Side-chain substitutions in a minibinder for a haem-NO-binding protein

The target was the haem-NO-binding protein of Halarsenatibacter silvermanii.

Target sequence: MKGTLVKAMQEMVENEHGQNMWQRIIETSMLGDDFDVNILADVEDEKFKNLLNTTAEVLDISKKEAMDRFAHYFILEYALDTFAINMYFSQSDSAREFLLKMDDVHRRLTKNIDDASPPRFDYEKKDDGSLLMTYNSERGMFELFKSLAEAVGEYFNDDLRIREAGKNTVEIKFS

Starting binder sequence: PPPASDFDFKGLSDEVQIKIGLALLFDFDFGSDDQAEEFLEELLAEATSESDRRVIREMLDYVREAKAQ

This is the structural model for those sequences.
């Protein structure tokens, strides 16, 4: 995974609990006092998973709650503030519309790249208006993927009903 | 905001900042180091300000050094 996610977690913990709490998490994770990542760094998935689990342990919350809090912070606080993408979110009127535009974003970003990787997310539109959404990653962070989709629903104040529909695949029903 | 030890991301023009931000949000690993390099090379070629080019070159240098290891 990318250093961006670690930076977002650091910011969340420091803003909500202070720098001393982040130092405790780093020490508990056995990452060393000089642990710092660049936003473009490739961070091993197990290292991020360990960091997330340690955060849950230190904060005395469940792993699922830690994932949900991180996904909420990442989408609703970090991304909107850090990447100036507010305008991109505001161009959509619903979570469904936003998620469907992600295919267009991937195509635009990769149009001049030979043999571009498939998008992280594949979408299939169903006749009833729901989406079948597949997370294309070797990372095995499926629960994080679900929490991220729920956070997009929170941005638009949409009631997303998400259920597992296969390996790394969810069905998303919109209200 | 991101830590100051990273690239001057906030100093990029809005268009370049949005493209990089969307890549990081939706294609978090640029597919591969080769794909990340190609993406940044295209951004550099399209850049119209010297301040944007300077930051994009720093990002490219980082990716190229990572590939060399």
């Amino acid at each position: 995974m990318k250093g961006t996610l670690v930076k977002a977690m650091q910011e969340m913990v420091e803003n909500e609990h202070g720098q001393n709490m982040w130092q405790r998490i780093i020490e508990t994770s056995m990452l060393g006092d000089d642990f710092d990542v660049n936003i473009l760094a490739d961070v091993e998935d197990e290292k991020f998973k360990n960091l997330l689990n340690t955060t849950a342990e230190v904060l005395d919350i469940s792993k699922k709650e830690a994932m949900d809090r991180f996904a909420h912070y990442f989408i609703l606080e970090y991304a909107l503030d850090t990447f100036a993408i507010n305008m991109y979110f505001s161009q959509s009127d619903s979570a469904r519309e936003f998620l469907l535009k992600m295919d267009d974003v991937h195509r635009r970003l990769t149009k001049n790249i030979d043999d571009a990787s498939p998008p992280r997310f594949d979408y299939e539109k169903k006749d009833d208006g729901s989406l079948l959404m597949t997370y294309n990653s070797e990372r095995g962070m499926f629960e994080l993927f679900k929490s991220l989709a729920e956070a997009v629903g929170e941005y638009f104040n949409d009631d997303l009903r998400i259920r597992e529909a296969g390996k790394n695949t969810v069905e998303i029903k919109f209200s | 905001p991101p830590p100051a030890s990273d690239f001057d991301f906030k100093g990029l023009s809005d268009e370049v900042q949005i493209k990089i931000g969307l890549a990081l949000l939706f294609d978090f690993d640029f597919g591969s180091d080769d794909q990340a390099e190609e993406f940044l090379e295209e951004l550099l070629a399209e850049a119209t300000s010297e301040s944007d080019r300077r930051v994009i070159r720093e990002m490219l240098d980082y990716v190229r050094e990572a590939k060399a290891q």

All structures and binding outcomes were predicted by computation, and none was measured.

The first binder mutant, Lys10Arg + Glu38Tyr, hurt predicted binding. In the parent sequence, Lys10 hydrogen-bonded to the backbone of target Asp81, and Glu38 in helix 2 lay against target Ile113. The mutant could not be placed reliably, so neither substitution could be singled out.

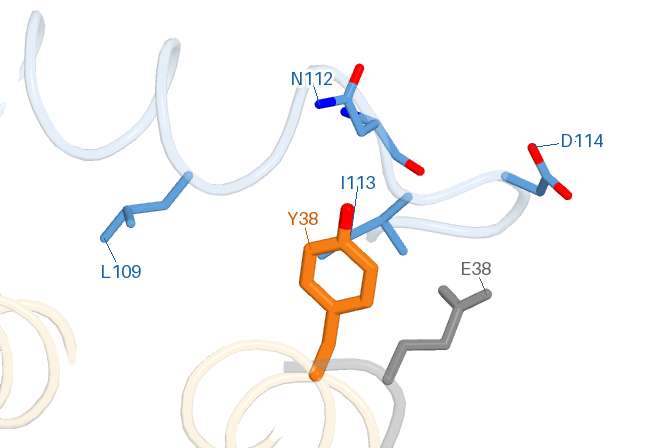
Glu38Tyr near target Asn112 and Ile113, with the old side chain gray, the new one orange and target residues blue. These views use one predicted model apiece and draw its polar contacts as dashes; only those that persist from model to model count as bonds in the text.

With Lys10Glu + Gln17Ser + Glu38Asn, recognition of the target was predicted to deteriorate. No dependable pose emerged, but glutamate at binder position 10 may have been repelled by target Asp81. Serine and asparagine may also have been too short to preserve the contacts with target Ala84 and Ile113, respectively.

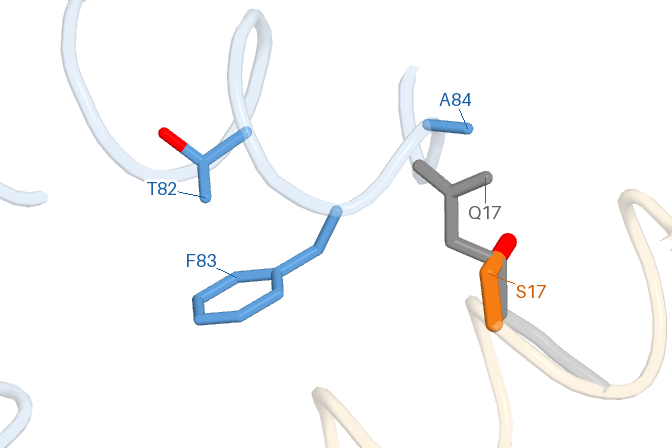
Gln17Ser, overlaid on the parent pose, near target Thr82, Phe83 and Ala84.

The binder with Phe7Val + Tyr62Asn was a weaker predicted hit than the parent sequence. Both original rings rested on the target loop spanning Asn38 to Ala41. Smaller side chains probably covered less of it, although the mutant's placement was uncertain.

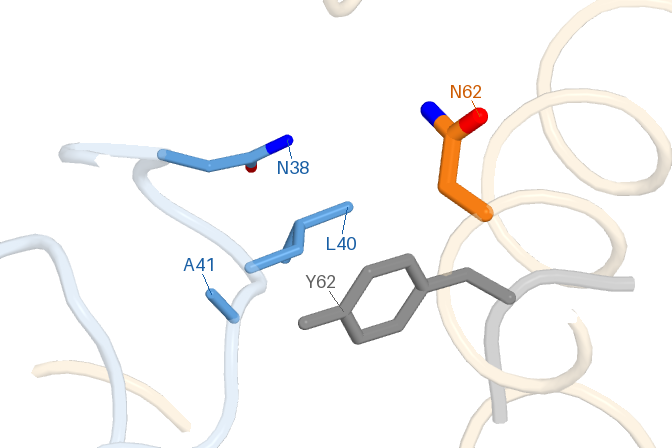
Tyr62Asn beside target Asn38, Leu40 and Ala41.

For Pro1Gln + Asp33Tyr, binding was expected to be stronger than that of the parent sequence. Neither original residue had a stable target contact, nor did Gln1. Tyr33 in helix 2, however, settled against target Ala41 and Asp42 and hydrogen-bonded to the latter, making it the likelier contributor. Removing a negative charge near that aspartate may also have helped. Elsewhere, binder Asp6 gained a hydrogen bond to the backbone of target Ile39, while binder Asp29 lost its salt bridge to target Arg120. This mutant became the parent sequence.

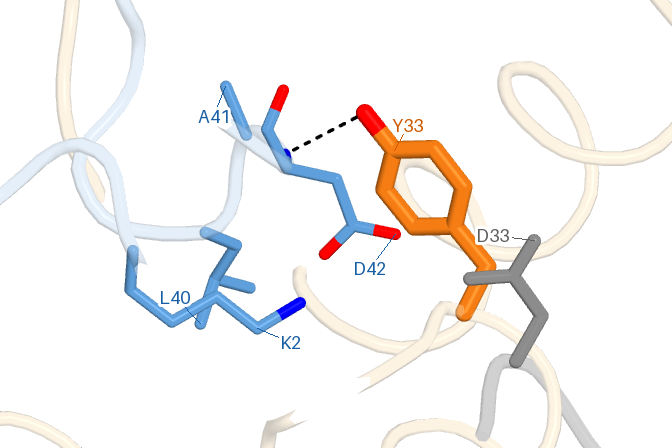
Asp33Tyr beside target Lys2, Leu40, Ala41 and Asp42.

As a variant of the new parent sequence, Pro3Ser + Ala4Ser was a far weaker binder in the prediction. Neither original loop residue touched the target consistently, and the mutant had no trustworthy pose, so contacts did not explain the loss.

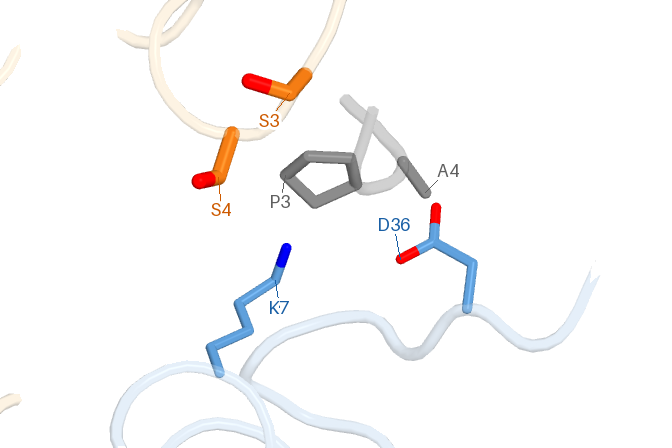
Pro3Ser + Ala4Ser, overlaid on the parent pose, near target Lys7 and Asp36.

Once Pro3Ser + Phe7Tyr + Gln35Glu was introduced, binding was expected to fall sharply. Binder Phe7 had covered target Asn38, Ile39 and Leu40, and binder Gln35 had hydrogen-bonded to target Ser117. The new contacts were unresolved. As in the preceding mutant, losing the rigid proline may have loosened the binder's N-terminal loop.

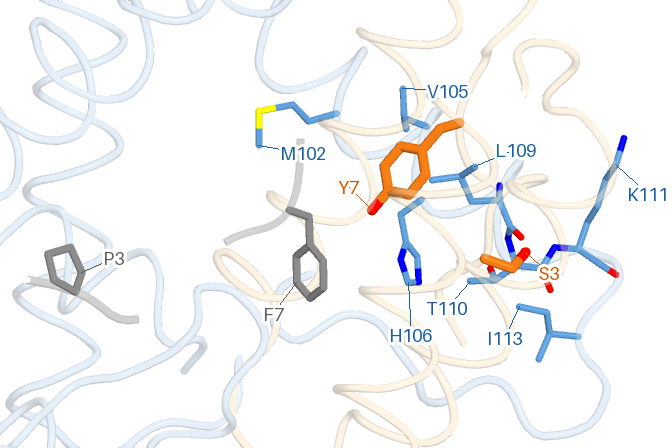
Pro3Ser + Phe7Tyr, overlaid on the parent pose, with target residues including His106 and Leu109.

Binding was evaluated for Asp6Glu + Phe26Leu + Phe39Leu, which greatly hurt predicted affinity. Binder Asp6 had formed a salt bridge with target Lys7. The binder's Phe26 had nestled among target Ile75, Phe98 and Met102, and its Phe39 against target Leu109. Leucines may have underfilled these hydrophobic sites, but no reliable structure was available to check this.

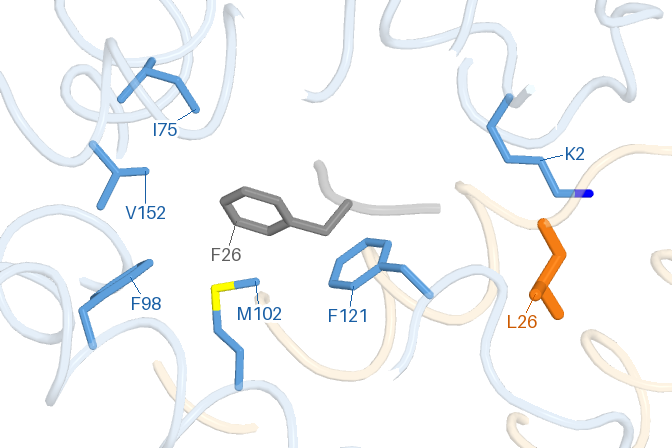
Phe26Leu, overlaid on the parent pose, among target Ile75, Phe98 and Met102.

With Phe7Tyr + Leu25Phe, recognition was predicted to deteriorate severely. Besides adding a hydroxyl near the target's Asn38 loop, this enlarged a helix 1 residue that had fitted against target Phe74, Ala79 and Ile85. The ring may have suited that space poorly, but the pose was uncertain and the two effects could not be separated.

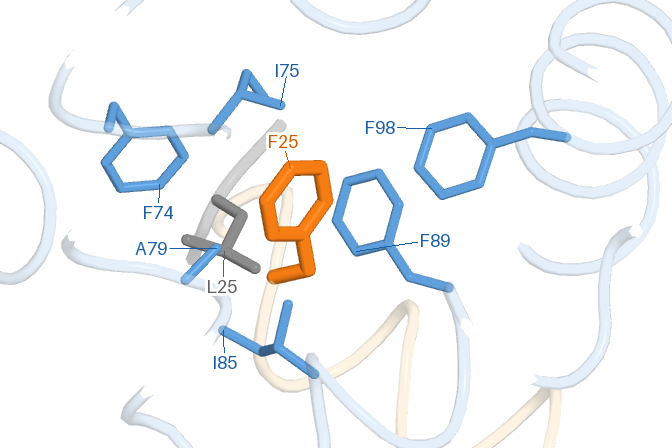
Leu25Phe among target Phe74, Ala79 and Ile85.

The binder with Ile18Met + Gln35Glu + Glu38Arg was a stronger predicted hit. In helix 1, Ile18 had touched target Ala84 and Tyr88, whereas the more flexible methionine reached target Ile85. Binder Glu35 kept a hydrogen bond to target Ser117 and added another to its backbone, and binder Arg38 preserved the contact with target Ile113. Either packing or hydrogen bonding could have supplied the gain, and all three substitutions were kept.

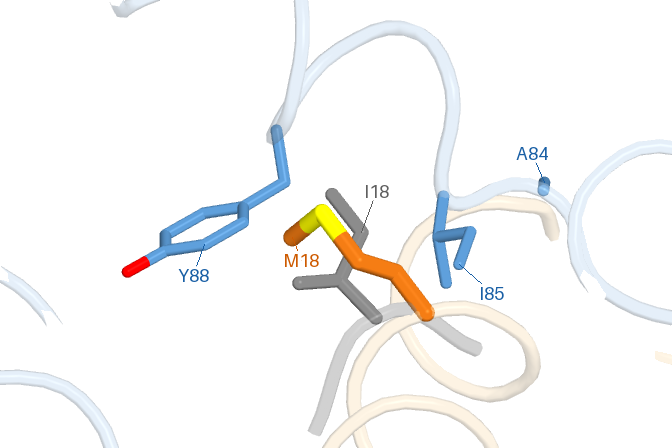
Ile18Met beside target Ala84, Ile85 and Tyr88.

For Leu22Phe + Tyr62Phe, binding was expected to be much weaker than that of the parent sequence. Binder Leu22 had sat against target Tyr88 and Val105, where a ring may have been too bulky. Binder position 62 also lost its hydroxyl beside target Asn38, Leu40 and Ala41. Without a credible pose, the cause stayed open.

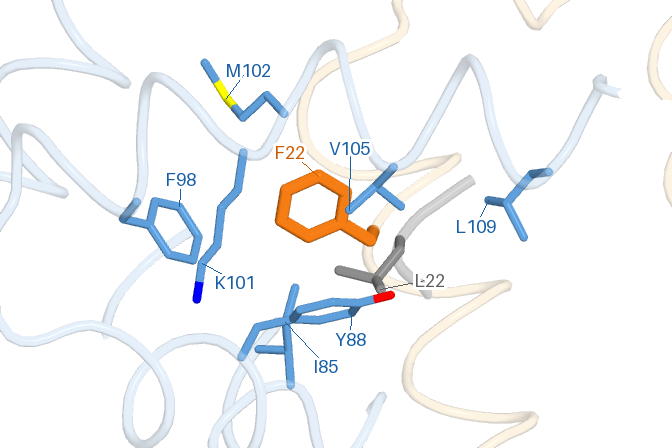
Leu22Phe among target Ile85, Tyr88 and Val105.

The single mutant Ala23Tyr was a stronger predicted binder. The small helix 1 alanine had only grazed target Leu109, whereas tyrosine extended to target Lys2, whose long aliphatic stem can support a ring. Neighbors seemed to seat better too, with binder Leu24 meeting target Thr4 and binder Phe28 meeting target Leu5 and Leu144. Tyr23 joined the parent sequence.

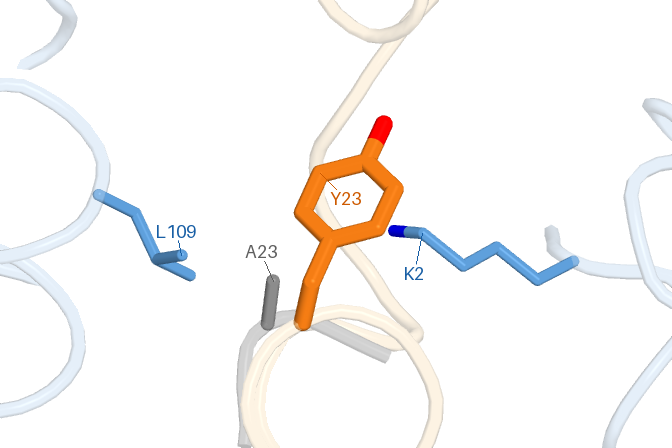
Ala23Tyr with target Lys2 and Leu109.

Once Phe7Tyr + Asp27Gly was introduced, binding was expected to stay about level. Binder Tyr7 retained the ring's contacts and added a hydrogen bond to target Asn38. Glycine exchanged a salt bridge with target Arg120 for a hydrogen bond between its backbone and that of target Lys2, and binder Phe28 moved from target Leu5 and Leu144 to Phe121. Gains and losses plausibly cancelled, and the parent sequence was retained.

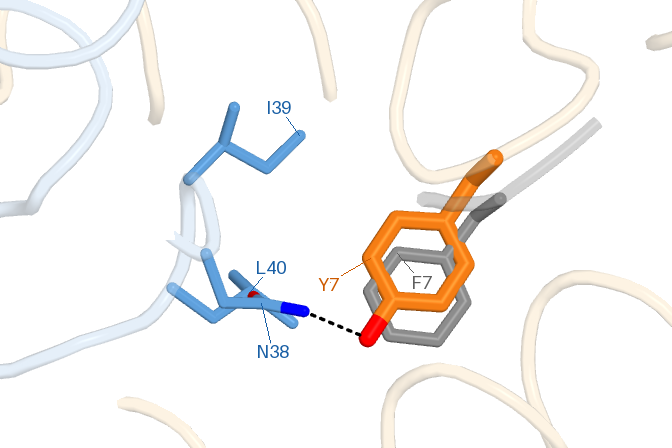
Phe7Tyr beside target Asn38, Ile39 and Leu40.

Binding was evaluated for Leu25Phe alone, which hurt predicted affinity. Leucine had contacted target Phe74 and Ala79, and the ring additionally reached target Thr4, Tyr78, Thr82 and Ile85. However, binder Phe9, Lys10 and Leu24 lost their respective contacts with target Phe83, Asp81 and Thr4. The larger side chain apparently made room for itself at the expense of the surrounding interface.

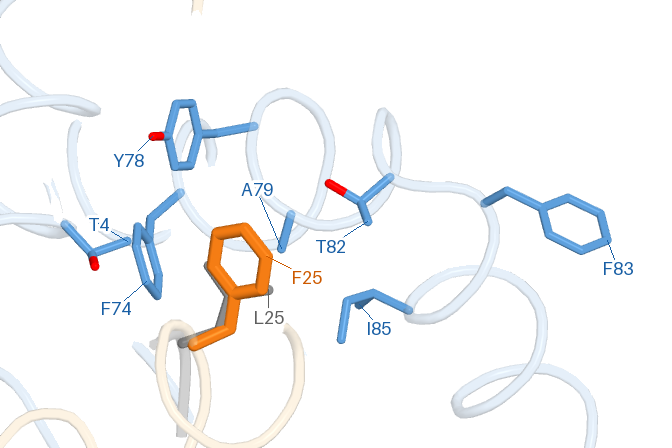
Leu25Phe among target Phe74, Tyr78, Ala79 and Ile85.

With Tyr23Asn + Glu35Tyr, recognition was predicted to deteriorate. Binder Asn23 touched target Leu109 but gave up the ring's contact with target Lys2, while binder Tyr35 leaned more fully on target Ile113 than glutamate had. Binder Lys10 gained a salt bridge to target Asp81, but packing against target Asn38, Ile39 and Met87 was reduced. Given its earlier benefit, losing Tyr23 was the likelier cause.

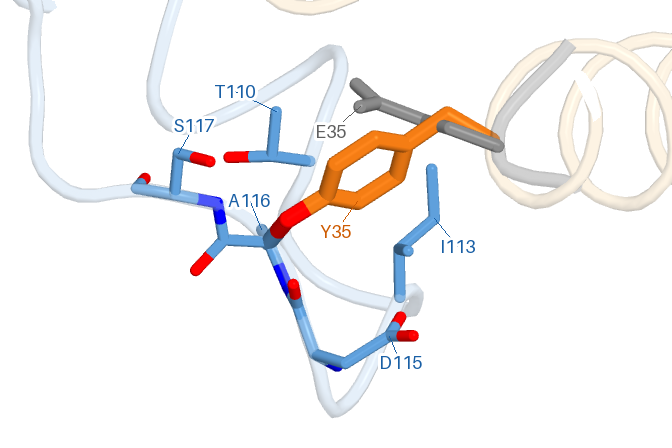
Glu35Tyr near target Ile113 and Ser117.

The binder with Ala4Ser + Phe7Tyr was a stronger predicted hit. Ser4 brushed target Lys7, Glu11 and Tyr78, where alanine had made no lasting contact. Binder Tyr7 again added a hydrogen bond to target Asn38, this time with binder Asp27 intact. Elsewhere, binder Glu42 gained contacts with target Thr110 and Lys111, and binder Asp29 no longer sat near the like-charged target Asp45. Both substitutions were kept. Each had appeared in much poorer mutants, showing how a combination can mislead about its members.

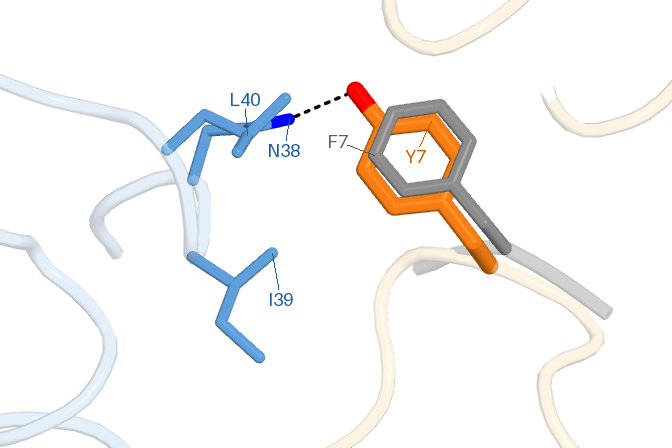
Phe7Tyr with target Asn38, Ile39 and Leu40.

For Pro3Ser + Ala36Val + Glu42Arg, binding was expected to be far weaker than that of the parent sequence. Binder Pro3 and Ala36 had made little or no target contact, but Glu42 had hydrogen-bonded to target Asn112 and the backbone of target Lys111. Arginine may have disrupted those bonds and been repelled by the lysine. The pose was unreliable, and the missing proline remained another suspect.

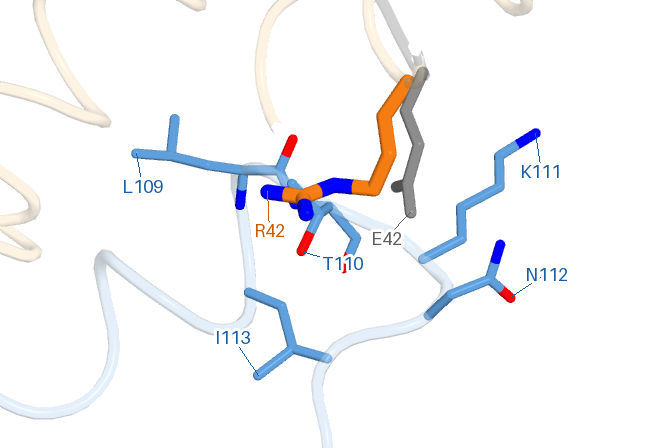
Glu42Arg, overlaid on the parent pose, near target Thr110, Lys111 and Asn112.

The best design carried Pro1Gln + Ala4Ser + Phe7Tyr + Ile18Met + Ala23Tyr + Asp33Tyr + Gln35Glu + Glu38Arg. Its interface was modelled with confidence, and its predicted binding was far better than at the start.

Final binder sequence: QPPSSDYDFKGLSDEVQMKIGLYLLFDFDFGSYDEAERFLEELLAEATSESDRRVIREMLDYVREAKAQ

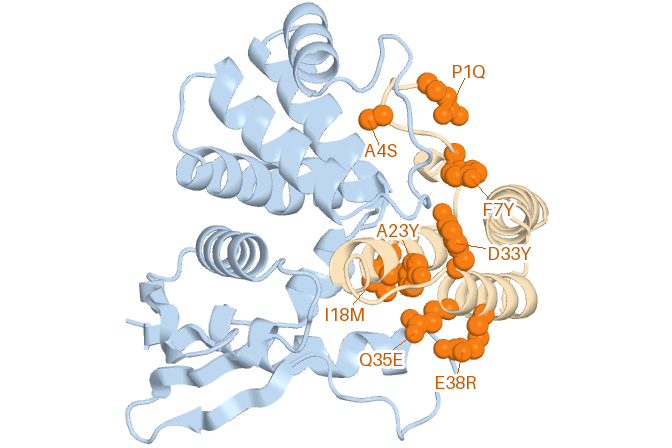
The final complex, with the target pale blue, the binder pale orange and side chains that differ from the start as orange spheres.

Overall, the predictions favored a hydrophobic helix 1, with aliphatic Met18, Leu22 and Leu25 around target Ile85 and Tyr88, and aromatic Phe26 against target Phe98. They also favored tyrosines facing the target's loops: binder positions 7, 33 and 62 along target Asn38 to Asp42, and position 23 against target Lys2, the only gain isolated by a single substitution. Acidic binder residues supplied polar anchors in the final model, with Asp6, Asp27, Glu42 and Glu46 meeting target Lys7, Arg120, Asn112 and Lys111, respectively.

The predictions disfavored phenylalanine at binder position 25. Less certainly, because the evidence came from combined substitutions, they also argued against enlarging Leu22, shrinking the interface aromatics, reversing the charge of Glu42 or replacing Pro3 with serine.